# Side-chain contacts between a minibinder and a zinc/iron-chelating domain-containing protein

A methionine on one of the target's helices, lying near a phenylalanine of its strands, marked the site studied here. The target was a zinc/iron-chelating domain-containing protein from Rhodospirillales, possibly a single domain of it, and its partner was a 64-residue minibinder. All structures and binding effects were model predictions, and experiments might show otherwise.

Target sequence: MSDRDCGECTLCCKLMGVPELKKPSAKWCASCDQGKGCSIYEERPQSCRNFQCFWLMDENFPDEFRPDRIHALAAFNDVKDSCVLHVDPAKPRAMGSPEVQALTDALLKVYSKVFFLCGKESAMMQR

Starting binder sequence: PHFIENEEERKEMEKVISKYQPFLGDDDDDDDDDGKSFFSIMISALRKNGNEDLLKSAKFYRPP

Folding the sequences together gives this model.
């Protein structure tokens, strides 16, 4: 397991819906100190505890792929052999960036399907 | 442009949406004012990179 920490990245506190807090997706969480971290980290809901950001988990991910820098965040999914790439709907042009395109290609080498979420829009790609 | 028509794939996408977007509101209808949609950006990027296989495989979700 990687010893990497989030640094100043708090993008998951925006993009993730959190049922326990009635927080919609793509809206900043009231407990999030943007750029610093979660103010209730030690008591965060189970949904947040269960969340696994791929960048955080794998130290071999380049630093320039930190989710707040590319405006996109890859995470596990319950559908077999797949993952989810969340794109910040405030920055949808990130989907066309070299970084996110490279990330998409890399994920499809590992997973047969990648699901995309961007606000109310969603898509899938498969190898 | 392709939409998800396979029922199994639709259910898979709905699981993803349910998992990560539990409060995506029905009455928040802002999608018709966006000149550059996520779909348009994705297709343009795939063509620019020459990813013809991915371009053919890309499918978009349309809520029922």
């Amino acid at each position: 397991m990687s010893d990497r920490d989030c640094g100043e990245c708090t993008l998951c506190c925006k993009l993730m819906g959190v049922p326990e807090l009635k927080k919609p997706s793509a809206k900043w969480c009231a407990s999030c100190d943007q750029g610093k971290g979660c103010s209730i980290y030690e008591e965060r809901p189970q949904s947040c505890r269960n969340f696994q950001c791929f960048w955080l988990m794998d130290e071999n991910f380049p630093d320039e792929f930190r989710p707040d820098r590319i405006h996109a965040l890859a995470a596990f999914n319950d559908v077999k052999d797949s993952c989810v790439l969340h794109v910040d709907p405030a920055k949808p042009r990130a989907m066309g960036s070299p970084e996110v395109q490279a990330l998409t290609d890399a994920l499809l080498k590992v997973y047969s399907k990648v699901f995309f979420l961007c606000g109310k829009e969603s898509a899938m790609m498969q190898r | 442009p392709h939409f998800i028509e396979n029922e199994e794939e639709r259910k898979e996408m709905e699981k993803v949406i349910s998992k990560y977007q539990p409060f995506l509101g029905d009455d928040d209808d802002d999608d018709d004012d966006d000149g550059k949609s996520f779909f348009s950006i994705m297709i343009s990027a795939l063509r620019k990179n020459g990813n013809e296989d991915l371009l053919k495989s890309a499918k978009f979700y349309r809520p029922p």

The binder's first helix lay across target F115 and L117, followed by a long, aspartate-rich loop. Its second helix faced that methionine, M95, and a short terminal strand paired with target S122 and M124. Each trial edited the incumbent, meaning the best binder so far, and was compared with it.

## The two main helices and the loop between them

In trial 1, the K19L and D33E mutant was expected to bind about as well as the incumbent, which stayed in place. Binder K19, on the first helix, had formed a salt bridge with target D78, whereas the leucine rested against target N77. Loop position 33 made no lasting contact with either side chain. The salt bridge therefore appeared dispensable.

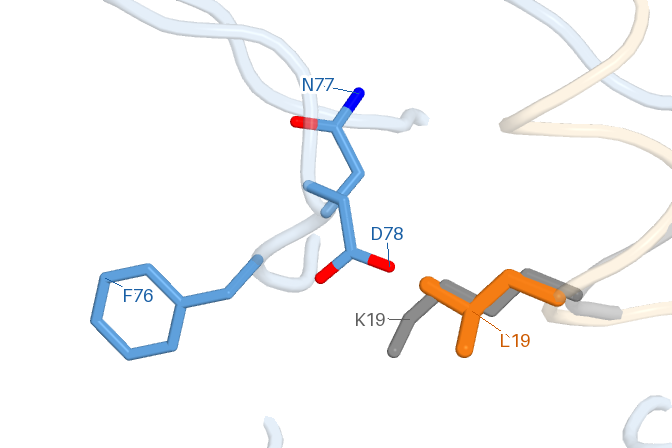
K19L beside target F76, N77 and D78, with the old side chain gray, the new one orange and target residues blue. The close-ups each come from a single predicted structure, whose polar contacts are dashed; the text goes by what most predictions agree on, which may be fewer bonds.

With the incumbent as the baseline, trial 2 (F23E, I41N, L46I and Y61F) lowered predicted affinity. Binder F23 had lain against target P19, K22, K23 and P24, but glutamate only grazed P24. On the second helix, asparagine at 41 kept target R93 and lost P92 and M95. I46 still met target M125, and F61 still paired with target S122. The two polar replacements plausibly cost nonpolar packing, although neither was tested alone.

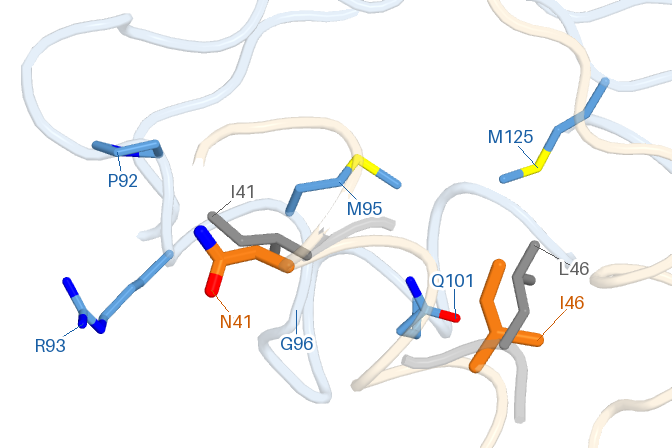
I41N and L46I with target P92, R93, M95, G96, Q101 and M125.

Trial 3 combined V16L, S37K, F38V and M42F, and its computed effect on binding was strongly unfavorable. The complex could not be modelled reliably, so the new contacts were unknown. Binder V16 had touched target V84, F115 and L117, while S37 had only skimmed target E121. F38 and M42 had shared target M95 and F116. Shrinking one of this pair while stiffening and enlarging the other may have spoiled their fit.

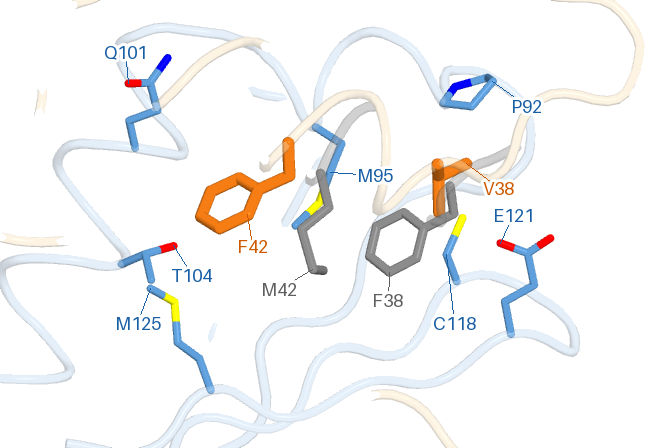
F38V and M42F with target P92, M95, C118, E121 and M125 among the residues drawn.

## The terminal strand and its neighbors

The edits of trial 4, D26S and P63T, were predicted to enhance affinity and entered the incumbent. Loop position 26 had no stable contact before or after. Binder P63 had also been unengaged, but threonine lay against target K120 and hydrogen-bonded with it backbone to backbone. Proline lacks an amide hydrogen and restricts the chain, so replacing it may have let the strand pairing extend. A contribution from D26S could not be excluded.

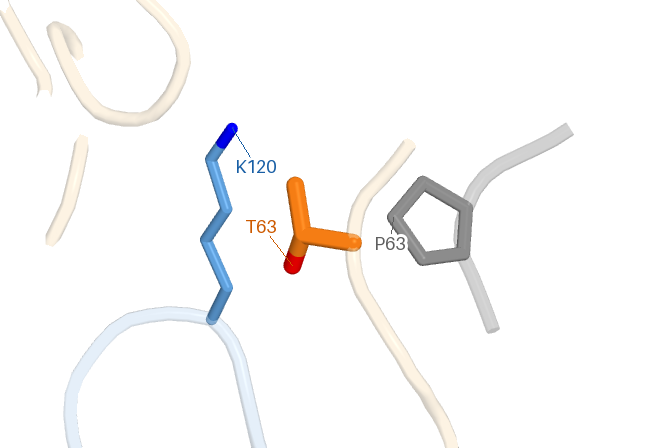
P63T beside target K120, with the old binder laid onto the new pose.

According to the prediction, the M42Q and T63W variant of trial 5 bound far worse than the incumbent. Glutamine at 42 retained target M95 and M125 but lost F116 and A123, perhaps because a polar amide suited that nonpolar surface poorly. Tryptophan at 63 gave up the backbone bond and packing with target K120. Either loss could have mattered.

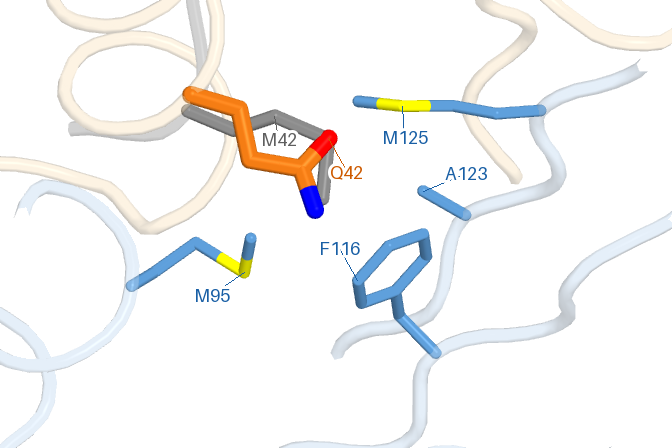
M42Q with target M95, F116, A123 and M125.

Against the incumbent, trial 6 (S37Y and K59E) likely tied on binding, and its edits were not kept. Tyrosine at loop position 37 lost the serine's hydrogen bond to target E121, although binder F39 gained a backbone bond there. Strand position 59 kept its backbone pairing and packing with target M124 despite the reversed charge, as might be expected of a contact made largely through the main chain.

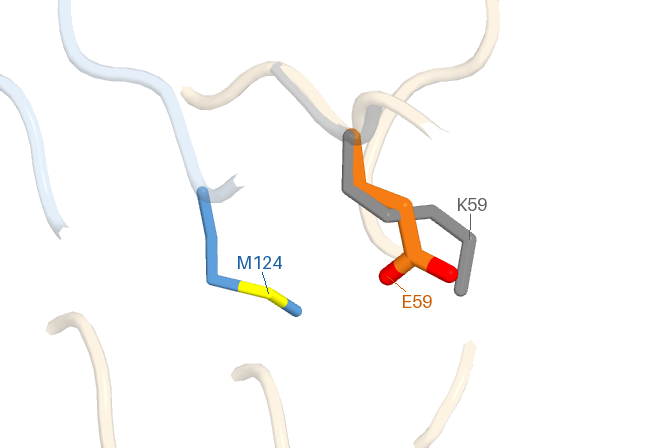
K59E beside target M124.

## The second helix and its approaches

The mutant of trial 7, carrying F38Y, F39Y, M42W and A58I, was expected to bind less tightly than the incumbent. Tyrosine at 38 hydrogen-bonded to the backbone of target P89 but left V87, M95 and F116, suggesting that its hydroxyl drew the ring out of the nonpolar pocket. Y39 lost target E121 and S122, and W42 exchanged target M125 for C118. I58, just before the strand, gained packing with target A123 and M125, but the set as a whole still fell short.

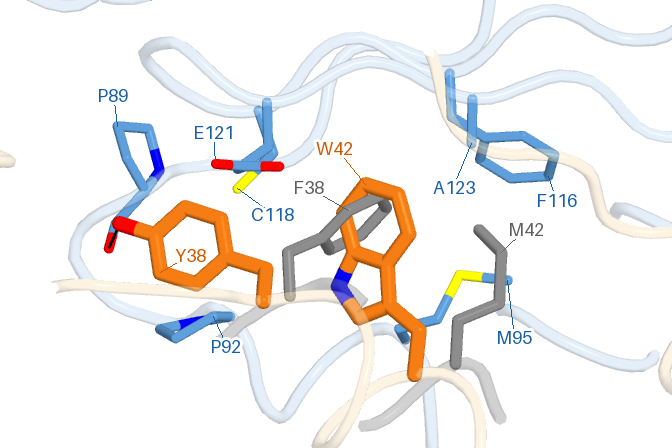
F38Y and M42W with target P89, P92, M95, F116, C118, E121 and A123.

Relative to the incumbent, E9R and S37A reduced computed affinity in trial 8. Arginine on the first helix touched target M124 as the glutamate had. Alanine at 37 could not hydrogen-bond to target E121, and binder V16 lost target V84. Both losses had also occurred in trial 6 without a net penalty, so the contacts did not explain this result.

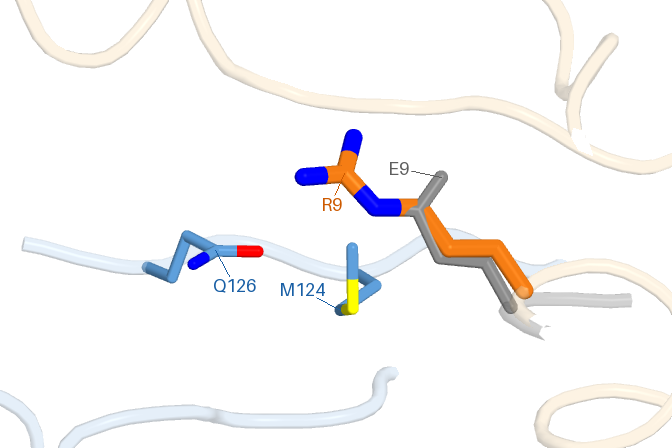
E9R with target M124 and Q126.

For trial 9, D30V and K36R, the modelled effect on binding was favorable, and both edits were carried forward. Binder D30 had made no lasting contact, whereas valine settled against target P92. Its neighbor D31 gained a backbone bond with target A90 and a salt bridge with K91. R36 lost the lysine's marginal touch on target P92. A small hydrophobic residue may have anchored the acidic loop, though the edits were not separated.

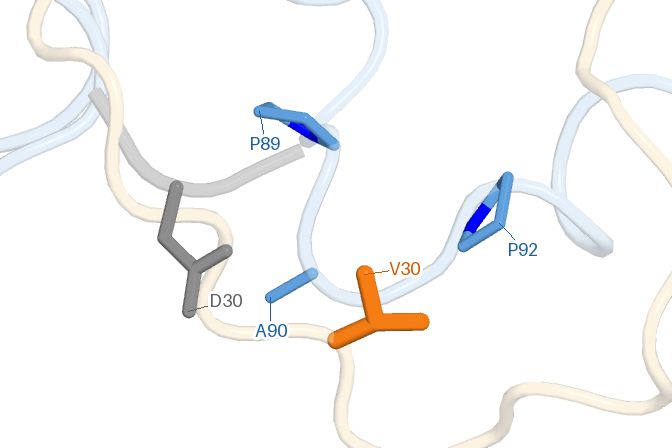
D30V with target P89, A90 and P92, the old binder laid onto the new pose.

In trial 10, the pair I41A and A45W was predicted to reduce affinity. Alanine at 41 kept target M95 but no longer reached P92 or R93. Tryptophan at 45 added target M95, T104 and M125 to the existing contact with Q101. Extra bulk one turn along the helix apparently did not make up for the missing isoleucine, or brought strain of its own.

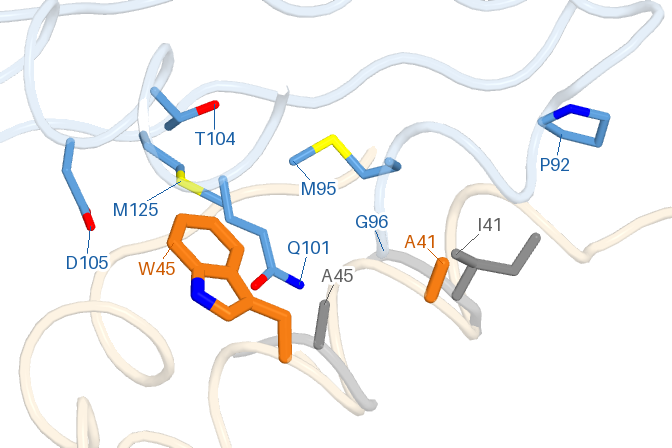
I41A and A45W with target P92, M95, G96, Q101, T104, D105 and M125.

## The first helix and the adjoining loop

The prediction for trial 11 had the Q21E and T63F variant binding far worse than the incumbent. Binder Q21, just past the first helix, had touched target S25 and L117 and hydrogen-bonded to the backbone of G119. Glutamate held none of these, and binder V16 lost target V84 and L117. F63 preserved the contacts with target K120. Suspicion thus fell mainly on Q21E, since a carboxylate cannot donate a hydrogen bond as an amide can.

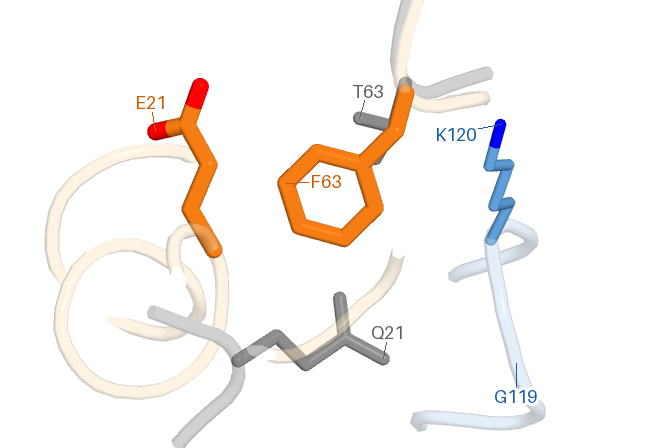
Q21E and T63F with target G119 and K120, the old binder laid onto the new pose.

Compared with the incumbent, trial 12 (E12I and F39Y) likely lost on binding by a wide margin. Isoleucine at 12 still lay against target V79 and F115 but could not form the glutamate's salt bridge with K113. Y39 kept target E121 and traded packing on S122 for a hydrogen bond to its backbone. The missing charge pair was a plausible cause, but F39Y had also appeared in the unfavorable trial 7.

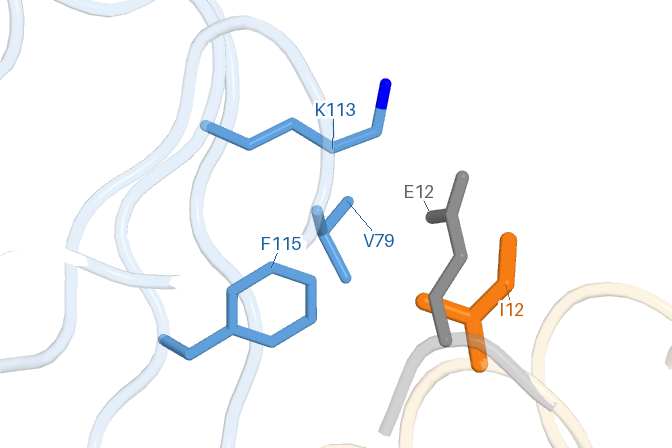
E12I with target V79, K113 and F115.

The K19L, Y20H, D27G and S40D mutant of trial 13 was expected to bind more tightly, and it became the incumbent. Histidine at 20 kept target V84, H86 and L117 and formed a hydrogen bond with N77, while giving up the tyrosine's contacts with M16, G17, F51 and F76. L19 touched target D78 without a salt bridge, and neither G27 nor D40 engaged the target. Because K19L had been part of a tie in trial 1, the compact, polar ring at 20 was an attractive explanation, though an unproven one.

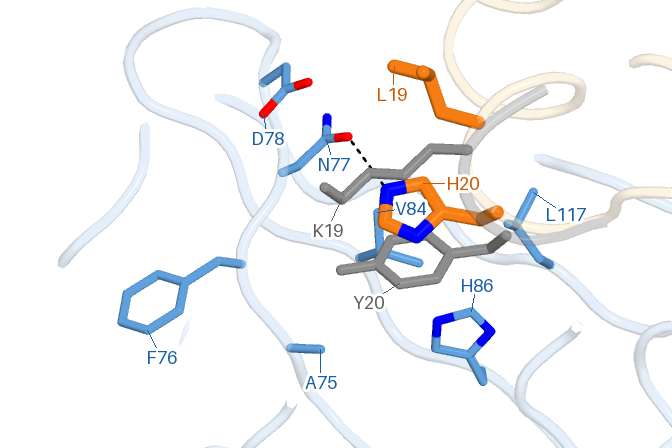
Y20H and K19L with target F76, N77, D78, V84, H86 and L117 among the residues drawn.

Taking this incumbent as the baseline, F23W and S26L lowered predicted affinity in trial 14. Tryptophan added target K23 to the phenylalanine's contacts with P19, K22 and P24, and L26 also reached P24. Farther along the loop, however, binder V30 lost target P92 and binder D31 lost its backbone bond with target A90. The larger side chains may have gained local packing at the expense of the rest of the loop.

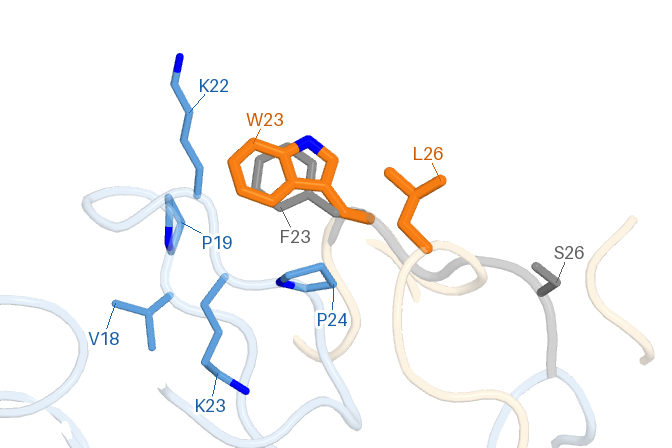
F23W and S26L with target V18, P19, K22, K23 and P24.

Trial 15 introduced V16M and F38W, with a strongly unfavorable computed effect on binding. Methionine at 16 kept target F115 and L117 and added V84. Tryptophan at 38 spread onto target S122 and A123 but lost V87 and the backbone hydrogen bond to E121, while binder F39 lost target S122. The indole may have been too large for the pocket, although crowding at 16 was also possible.

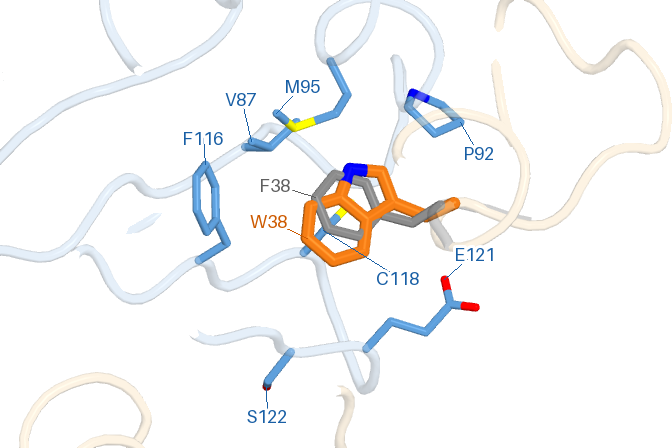
F38W with target V87, P92, M95, F116, C118, E121 and S122.

The combination of E12K and Q21V in trial 16 was predicted to reduce affinity sharply. Lysine at 12 lost target V79, F115 and K113, consistent with repulsion from the last of these. Valine at 21 retained only target S25, having neither the reach for L117 nor a side-chain donor for G119. The penalty could not be divided between them.

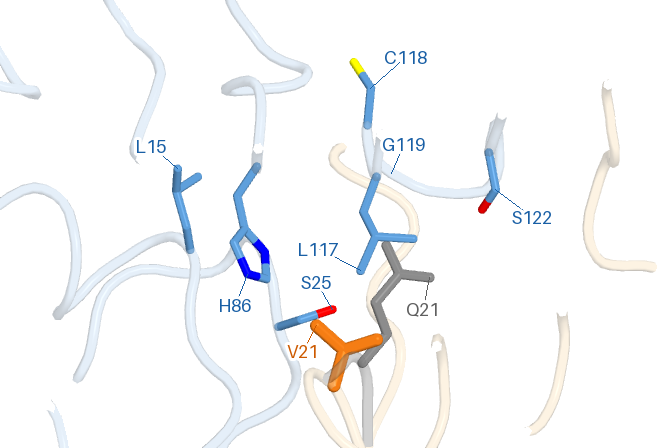
Q21V with target S25, H86, L117, C118 and G119 among the residues drawn.

By the prediction, the variant of trial 17 (E12V, Q21S, S37H and A45T) bound worse than the incumbent. Valine at 12 kept target F115 but lost V79 and the K113 salt bridge. Serine at 21 only brushed target S25 and L117 and no longer bonded to G119. H37 remained marginal at target E121, and T45 added target G96. Binder V30 and D31 also lost their hold on target A90, K91 and P92, leaving several possible causes.

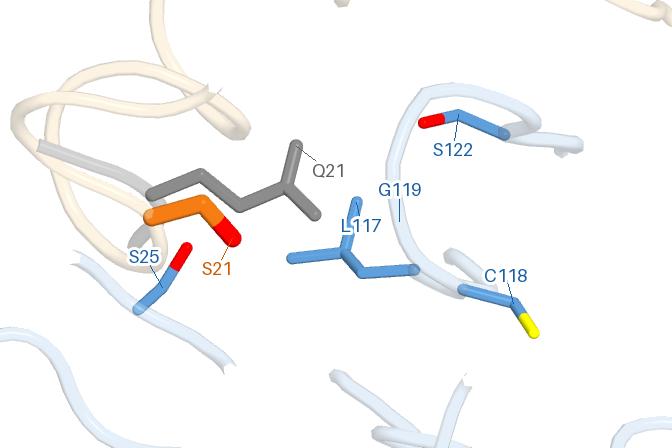
Q21S with target S25, L117, C118, G119 and S122.

## What the target wanted from a binder

The best design was that of trial 13, which carried K19L, Y20H, D26S, D27G, D30V, K36R, S40D and P63T. Its interface was modelled with confidence, and it was predicted to bind far better than the starting design.

Final binder sequence: PHFIENEEERKEMEKVISLHQPFLGSGDDVDDDDGRSFFDIMISALRKNGNEDLLKSAKFYRTP

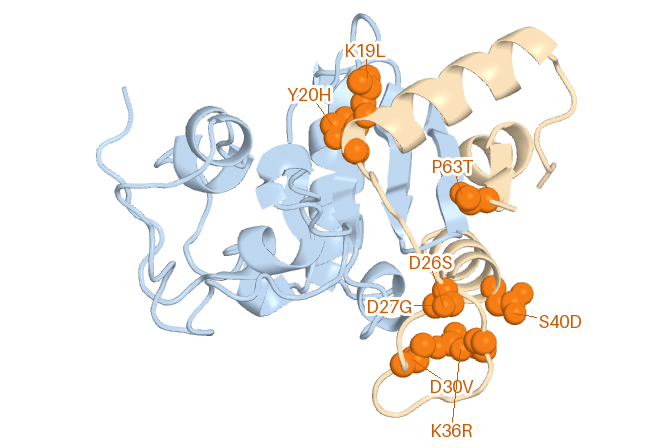
The final complex, with the target pale blue, the binder pale orange and side chains that differ from the start as orange spheres.

Since every trial combined edits, these preferences were inferences. Around target P92, M95 and F116, the predictions favored closely fitted nonpolar side chains: phenylalanine at binder position 38, isoleucine at 41 and methionine at 42. Across target F115 and L117, they favored valine at 16, with glutamate at 12 to pair with target K113, histidine at 20 to reach target N77 and glutamine at 21 to bond with target G119.

In the long loop, the favored design placed phenylalanine at 23 against target P19 and P24, and valine at 30 against target P92. Binder positions 59, 61 and 63 paired with the target through their backbones, with threonine preferred at 63. The predictions argued against resizing the central hydrophobic residues or making them polar, removing the acid at 12 or the amide at 21, and adding bulk merely to touch more of the target.